# Minibinder design against an endolysin

The target was an endolysin, an enzyme of the kind phages use to break down bacterial cell walls, and the sequence used may be a single domain of it.

Target sequence: MRVSENGINLIKQFEGCRLTAYQDSVGVWTIGYGWTQPVDGKPVGKGMTITQQKADDLLKQGVIQYENGVNSLVKVQLNQNQFDALVDFAYNLGVNALKGSTLLRKINTGDYAGAANEFTKWNKAGGKELVGLTRRREAEKSLFLS

Starting binder, 76 residues: MFMEILAKEVLKFLSKKELKEYMKNEEIFFEKFKEVFKKSEAFKDFDLDEEELKGLFEDYFEVLKRFEKSGYFKEQ

Computed backbone of the complex, before any changes:
Amino acid sequence: MRVSENGINLIKQFEGCRLTAYQDSVGVWTIGYGWTQPVDGKPVGKGMTITQQKADDLLKQGVIQYENGVNSLVKVQLNQNQFDALVDFAYNLGVNALKGSTLLRKINTGDYAGAANEFTKWNKAGGKELVGLTRRREAEKSLFLS
Amino acid sequence: MFMEILAKEVLKFLSKKELKEYMKNEEIFFEKFKEVFKKSEAFKDFDLDEEELKGLFEDYFEVLKRFEKSGYFKEQ
Repeated sequence: MRVSENGINLIKQFEGCRLTAYQDSVGVWTIGYGWTQPVDGKPVGKGMTITQQKADDLLKQGVIQYENGVNSLVKVQLNQNQFDALVDFAYNLGVNALKGSTLLRKINTGDYAGAANEFTKWNKAGGKELVGLTRRREAEKSLFLS
Repeated sequence: MFMEILAKEVLKFLSKKELKEYMKNEEIFFEKFKEVFKKSEAFKDFDLDEEELKGLFEDYFEVLKRFEKSGYFKEQ
């Protein structure tokens, strides 16, 4: 399956977009929607700028590995909303986090309702629940159940 | 980004030098990662089993390998 516009918009909602490169909280150069890999063969670094269209293209390129991860890991049929929610989860947390998750195990046994409840277990950071992580997990769950 | 938050939190427990050393043995690093995860104020309340922690660690380890290739562990 491939992510829909709804899935792309979910990722955009929570990743934010910066058209000028910046360093994140651990000093990693970042641009676009959380892009940290080379842009046209050049490492992301100080002074790099991209257009909005380039940011969108990089996001679409960047989601392919997460689409592939979800397609490989899920052994049951998904509707588009369920697929989009899982791609956002993997984009944010990683394909191996999905692979090891109880979320995936419940999906693969056909327990979609139980799987939906697993999204919100991945929402704490900083010794308290961050509003952004909670909102993202709840948006993924809501999409999954739609 | 969750991996950014995780990386920042691990740096409260392990210096860059220590991370570089732990990267030499994935099994030993995973045992240390589990210890850090349980002690962390940010993550101690996550209800993750060992299989879930292993997956998260593997993603974190891949991120660290990319950091190493980009020179992150060189002098700041």

The site on the target took in a strand-and-loop segment from Gln23 to Trp29, a largely helical stretch from Asn92 to Arg105, and the loop from Trp122 to Gly126 with its flanking helices. All structures and binding effects described here were computed, and none was measured.

Each mutant was built on the best design so far, called the baseline, and compared with it. Edited residues are always the binder's, and target residues are identified as such.

1. Glycine in place of Glu4, methionine in place of Ala7 and serine in place of Asp59 left predicted affinity about the same. Gly4 gave up the hydrogen bonds to target Ser25 but also removed a negative charge beside target Asp24, possibly an even trade. Met7 rested on target Val26 as alanine had. Ser59 kept the hydrogen bonds to the target backbone at Asn96 and Ala97 and added Leu93. The edits were not kept.

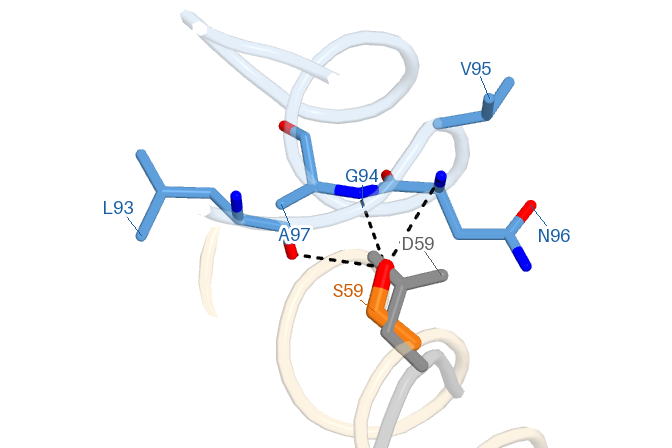
Serine in place of Asp59 near target Leu93, Asn96 and Ala97, with the old side chain gray, the new one orange and the target blue. Only one of the repeated predictions is pictured each time, with dashes for its possible hydrogen bonds; only those that persist from model to model count as bonds in the text.

2. With alanine in place of Glu51, lysine in place of Glu52 and alanine in place of Leu56, the binder was far less likely to bind, by the model. It had no reliable placement on the target. Glu51 had formed a salt bridge with target Arg105, and Glu52 had hydrogen-bonded to target Thr102. Removing both acids and adding a positive charge near an arginine probably contributed, though the edits were not separated.

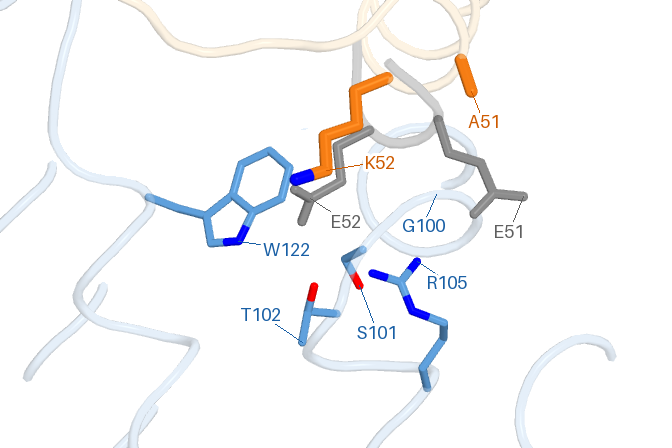
Lysine in place of Glu52 and alanine in place of Glu51, with target Gly100, Thr102, Arg105 and Trp122.

3. Lysine in place of Glu4, glutamine in place of Asp45 and valine in place of Glu58 were together predicted to be damaging. Lys4 formed a salt bridge with target Asp24 but lost the hydrogen bonds to target Ser25. Gln45 stayed peripheral, and Val58 still lay against target Asn96. An attractive new charge pair did not ensure a better design.

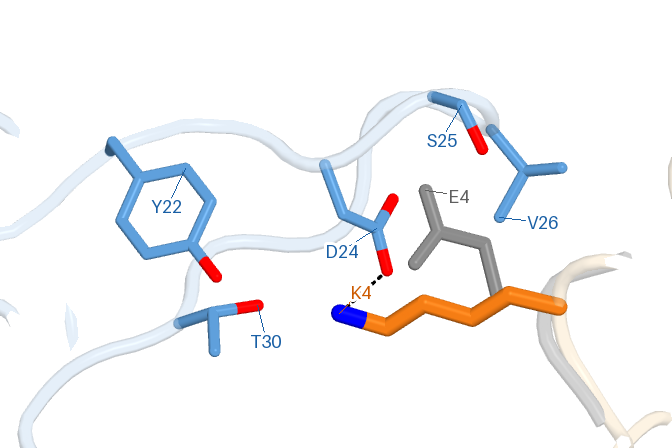
Lysine in place of Glu4, with target Asp24, Ser25 and Val26.

4. Alanine in place of Lys8, arginine in place of Asp47 and lysine in place of Asp49 decreased predicted affinity. Positions 8 and 47 had little target contact before or after. Lys49 hydrogen-bonded to target Thr102, but put a positive charge beside target Arg105, where aspartate had made a salt bridge. The binder's Glu51 lost its bridge to that arginine too, making the charge reversal a likely cause.

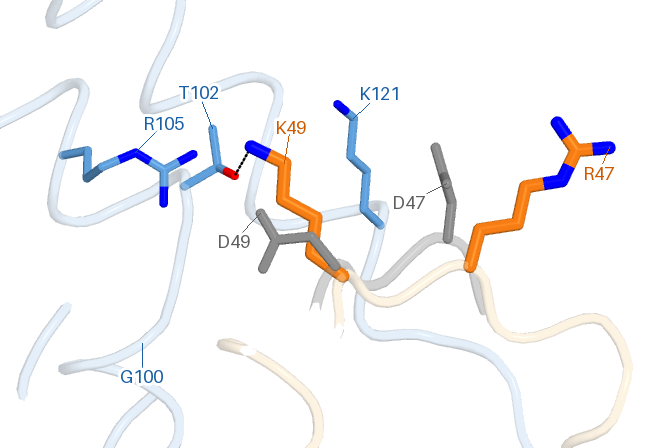
Lysine in place of Asp49 and arginine in place of Asp47, with target Thr102, Arg105 and Lys121.

5. Aspartate in place of Met1, proline in place of Ala42 and phenylalanine in place of Tyr72 were predicted to be tolerated, with no clear gain. Pro42 traded contact with target Ala125 and Gly126 for Leu130. Phe72, lacking a hydroxyl, lost the hydrogen bond to the backbone of target Val26, while the binder's Lys8 gained a salt bridge with target Glu129. These shifts may have offset one another, and the baseline stood.

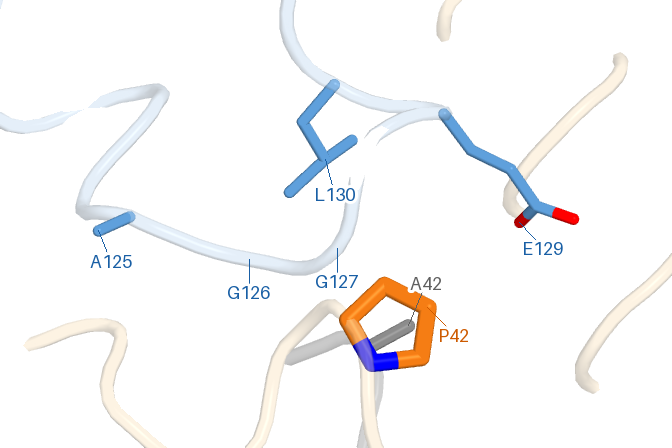
Proline in place of Ala42, with target Ala125, Gly126 and Leu130.

6. The mutant with leucine in place of Met1, isoleucine in place of Glu4 and aspartate in place of Glu62 was predicted to bind more weakly. Positions 1 and 62 only grazed the target either way. Ile4 sat against target Asp24 without the hydrogen bonds to target Ser25, and a hydrophobic side chain plausibly suited this polar spot poorly.

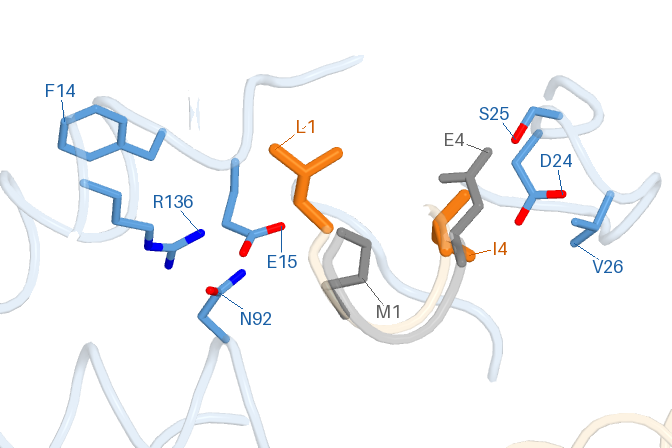
Isoleucine in place of Glu4 and leucine in place of Met1, with target Glu15, Asp24, Ser25 and Asn92.

7. Aspartate in place of Met3, tyrosine in place of Phe43 and proline in place of Gly55 made the binder much less likely to bind, by the model. No dependable complex emerged. Met3 had been near target Leu93, Phe43 against target Ala125, and Gly55 near target Asn96 and Ala97. Proline lacks a backbone NH and may have disrupted helix 4, although the other edits could also have mattered.

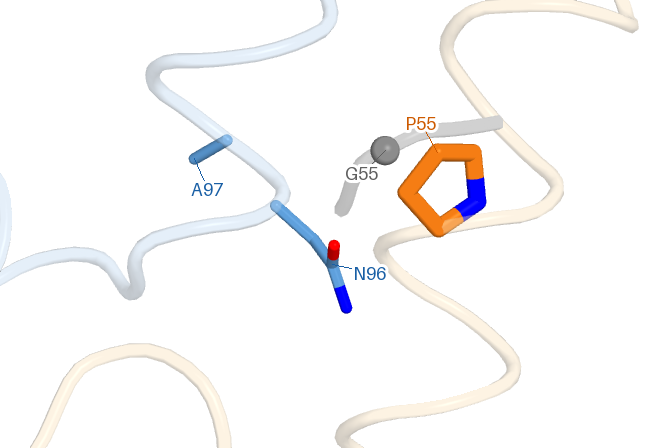
Proline in place of Gly55, with target Asn96 and Ala97.

8. With serine in place of Met3, glutamine in place of Glu4 and isoleucine in place of Leu48, the binder was predicted to bind worse. Ser3 lost a light contact with target Leu93, and Gln4 hydrogen-bonded to target Asp24 instead of Ser25. Ile48 still met target Trp122. These modest changes did not single out a cause.

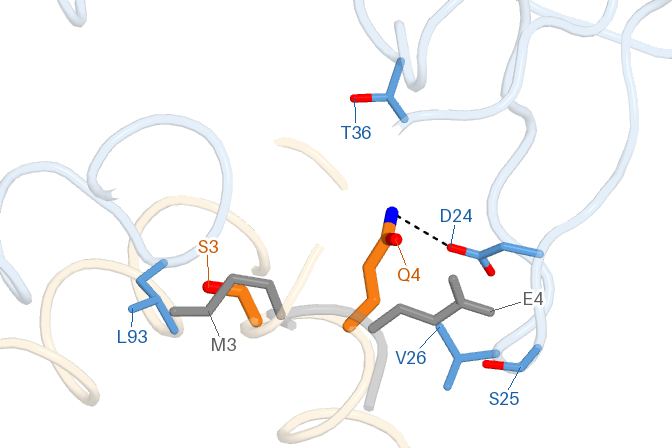
Glutamine in place of Glu4 and serine in place of Met3, with target Asp24, Ser25 and Leu93.

9. Glutamine in place of Phe43 and leucine in place of Gly55 were predicted to be severely damaging. The model could not place the binder with confidence. Gln43 put a polar group where a ring had met target Ala125, and Leu55 added bulk where helix 4 passed target Asn96 and Ala97. As in mutant 7, both positions changed together, so crowding at 55 remained an inference.

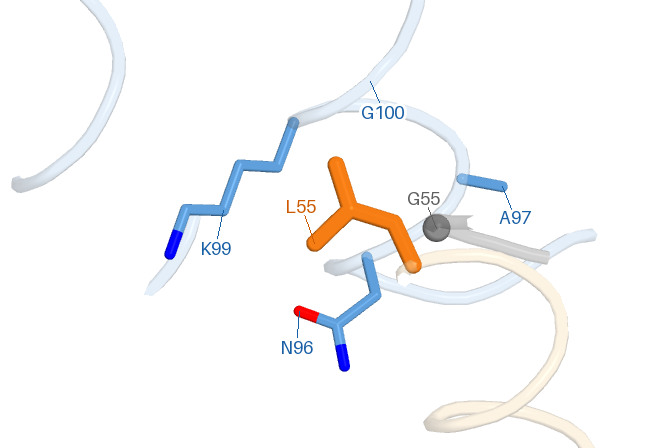
Leucine in place of Gly55, with target Asn96, Ala97, Lys99 and Gly100.

10. Alanine in place of Glu4 and glutamine in place of Glu52 sharply decreased predicted affinity. Ala4 only brushed target Ser25. Gln52 still touched target Trp122 but lost the contacts with target Gly100 and Ser101 and the hydrogen bonds to Thr102. The binder's Asp49 also lost its bridge to target Arg105. Since mutant 1 had tolerated losing the side chain at 4, the carboxylate at 52 was probably the greater loss.

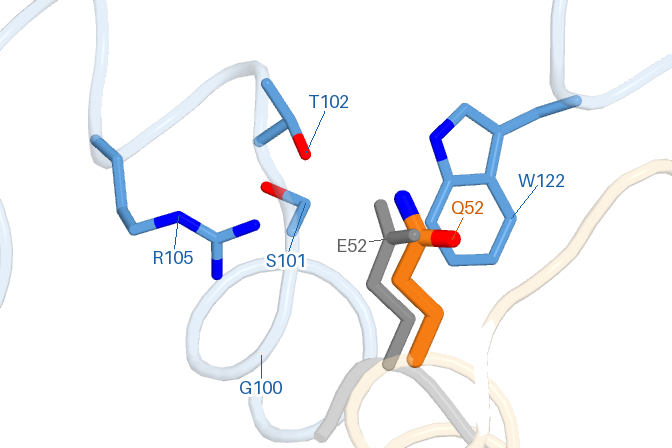
Glutamine in place of Glu52, with target Gly100, Ser101, Thr102, Arg105 and Trp122.

11. Alanine in place of both Met1 and Leu56 was predicted to weaken binding. Met1 had lightly touched target Glu15 and Asn92, and Leu56 target Leu93 and Ala97. The alanines kept only faint contact with Asn92 and Ala97, respectively. Such small losses explained little, though leucine may also have supported the binder's own fold.

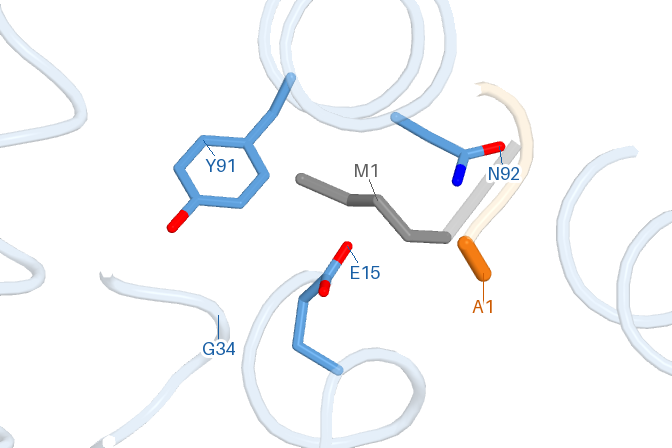
Alanine in place of Met1, with target Glu15 and Asn92.

12. With tyrosine in place of Phe46 and serine in place of Asp59, the binder was predicted to bind more tightly. Tyr46 kept a ring against target Trp122 and Lys124 and added hydrogen bonds to the target backbone at Asn123 and Lys124, a natural use of its hydroxyl. Ser59 again bonded to the backbone of target Leu93, Asn96 and Ala97. It had brought no net gain in mutant 1, which hinted at a role for tyrosine without isolating it. This became the baseline.

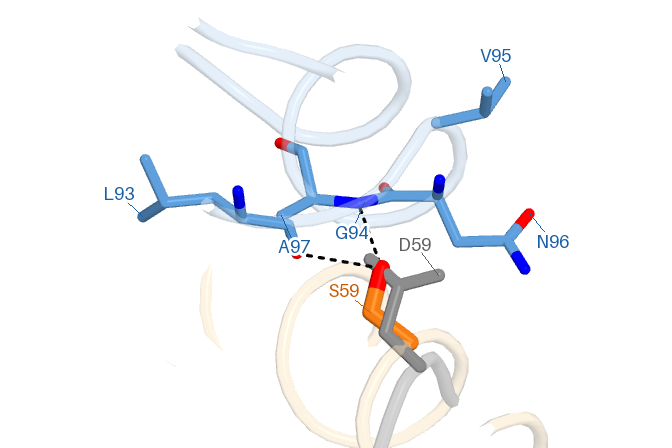
Serine in place of Asp59, with target Leu93, Gly94, Asn96 and Ala97.

13. Glutamate in place of Leu11, leucine in place of Phe43 and glutamate in place of Asp47 increased predicted affinity. Leu43 lay against target Ala125, whereas phenylalanine in the baseline had only skimmed target Lys124. The binder's Phe2 shifted from target Trp122 toward Asn92, Lys124 and Ala125. Glu47 stayed marginal, and Glu11 gave up contact with target Val26. Closer packing on the target loop may have outweighed that loss, and all three edits were carried forward.

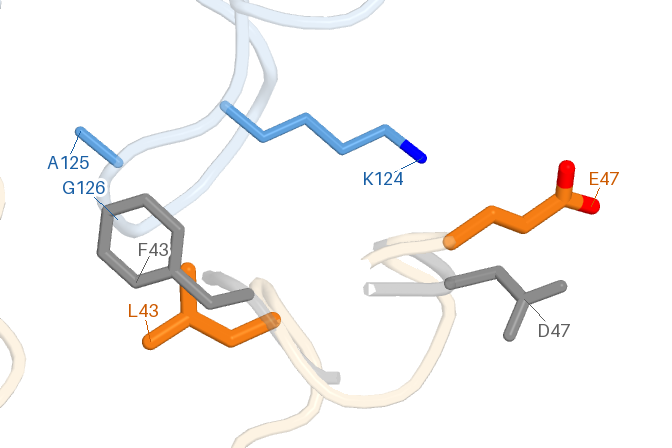
Leucine in place of Phe43 and glutamate in place of Asp47, with target Lys124, Ala125 and Gly126.

14. Methionine in place of Ala7 and tryptophan in place of Tyr72 left the binder about as likely to bind, by the model. Met7 pressed on target Val26. Where tyrosine had simply rested on that valine, Trp72 hydrogen-bonded to its backbone and reached target Val28. The binder's Phe2 and Ile5 slipped off target Ala125, perhaps cancelling the gains, and the baseline was unchanged.

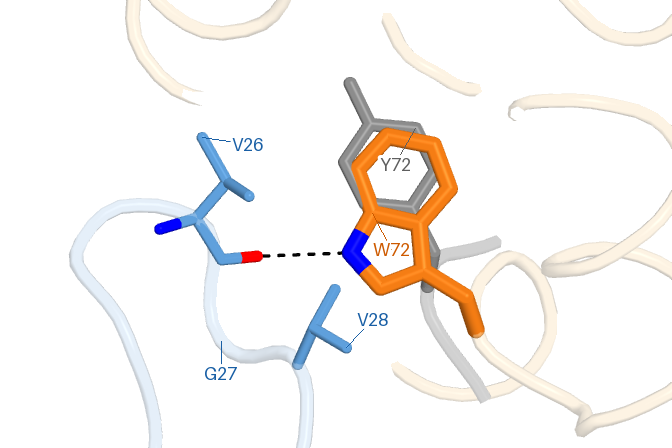
Tryptophan in place of Tyr72, with target Val26, Gly27 and Val28.

15. Glycine in place of Glu4, tyrosine in place of Phe67 and tryptophan in place of Tyr72 were predicted to be tolerated but brought no advantage. Gly4 exchanged contact with target Asp24 for a backbone hydrogen bond to target Ser25. Tyr67 covered target Val26 and Val28 as phenylalanine had, and Trp72 again bonded to the Val26 backbone. The binder's Glu52 lost contact with target Gly100. None of the edits was retained.

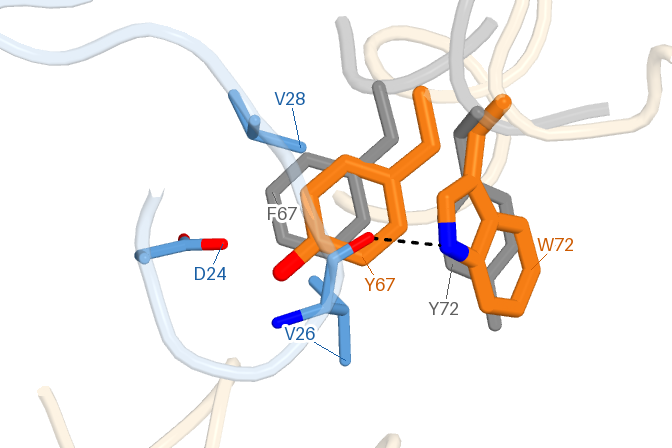
Tyrosine in place of Phe67 and tryptophan in place of Tyr72, with target Asp24, Val26 and Val28.

16. Predicted affinity decreased with isoleucine in place of Val10, phenylalanine in place of Leu43 and tryptophan in place of Tyr72. Position 10 made no lasting target contact, and Trp72 formed its usual hydrogen bond. Phe43 held target Ala125 more loosely than leucine had, and the binder's Phe2 and Ile5 lost contacts with the same loop. Together with mutant 13, this suggested that leucine fitted better at 43.

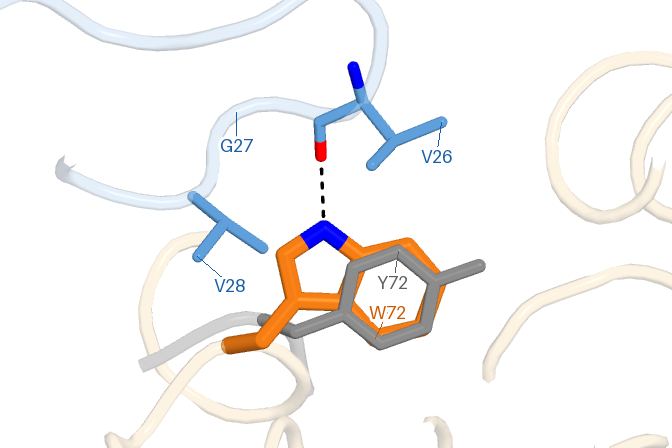
Tryptophan in place of Tyr72, with target Val26, Gly27 and Val28.

17. Leucine in place of Glu11, tryptophan in place of Tyr72 and glutamine in place of Glu75 were predicted to be advantageous. Leu11 restored hydrophobic contact with target Val26, while Trp72 bonded to that residue's backbone and lay on target Val28. Gln75, whose amide can donate a hydrogen bond, engaged the backbone of target Gly27, where glutamate had made no steady contact. Tryptophan had brought no net gain in mutants 14 to 16, so the other edits, or the combination, probably mattered. All three were kept.

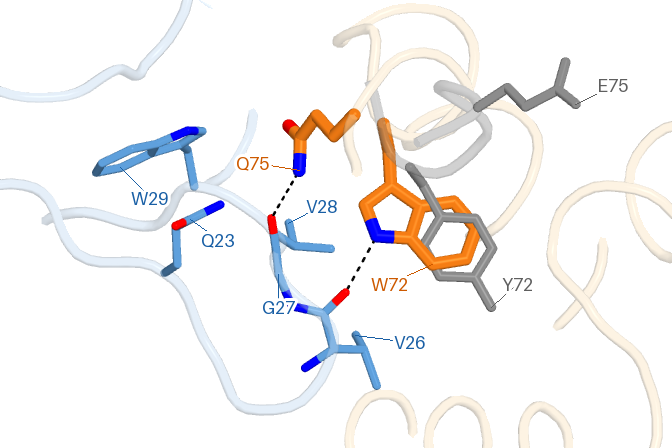
Tryptophan in place of Tyr72 and glutamine in place of Glu75, with target Val26, Gly27 and Val28.

Mutant 17 was the best design overall, predicted to bind far better than the start and with a confidently modelled interface. It differed from the start by Leu43, Tyr46, Glu47, Ser59, Trp72 and Gln75.

Final sequence: MFMEILAKEVLKFLSKKELKEYMKNEEIFFEKFKEVFKKSEALKDYELDEEELKGLFESYFEVLKRFEKSGWFKQQ

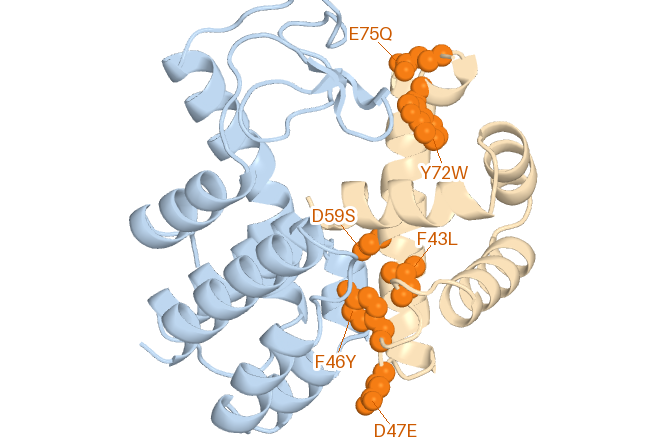
The whole final complex, with the target pale blue, the binder pale orange and the side chains that differ from the start as orange spheres.

For this target, the predictions favored acidic binder residues at 49 and 51, facing target Arg105, and glutamate at 52, bonded to target Thr102. Along helix 4 they favored glycine at 55, close against target Ala97, leucine at 56, and a small hydrogen-bonding residue such as serine at 59. Around the target's Trp122 loop, the preferred designs had leucine at 43 and 48 and tyrosine at 46, while the binder's Phe2 covered target Leu93, Trp122 and Leu133. Target Val26 and Val28 were best met by hydrophobic residues at 11, 67 and 72, with tryptophan at 72 and glutamine at 75 bonding to the adjacent backbone.

The predictions argued against positive charge near target Arg105, loss of the acid at 52, proline or bulk at 55, and polar groups at 43. At position 4, only glutamate and glycine appeared in designs that held their ground. Because every mutant combined edits, these preferences were inferred from patterns across designs.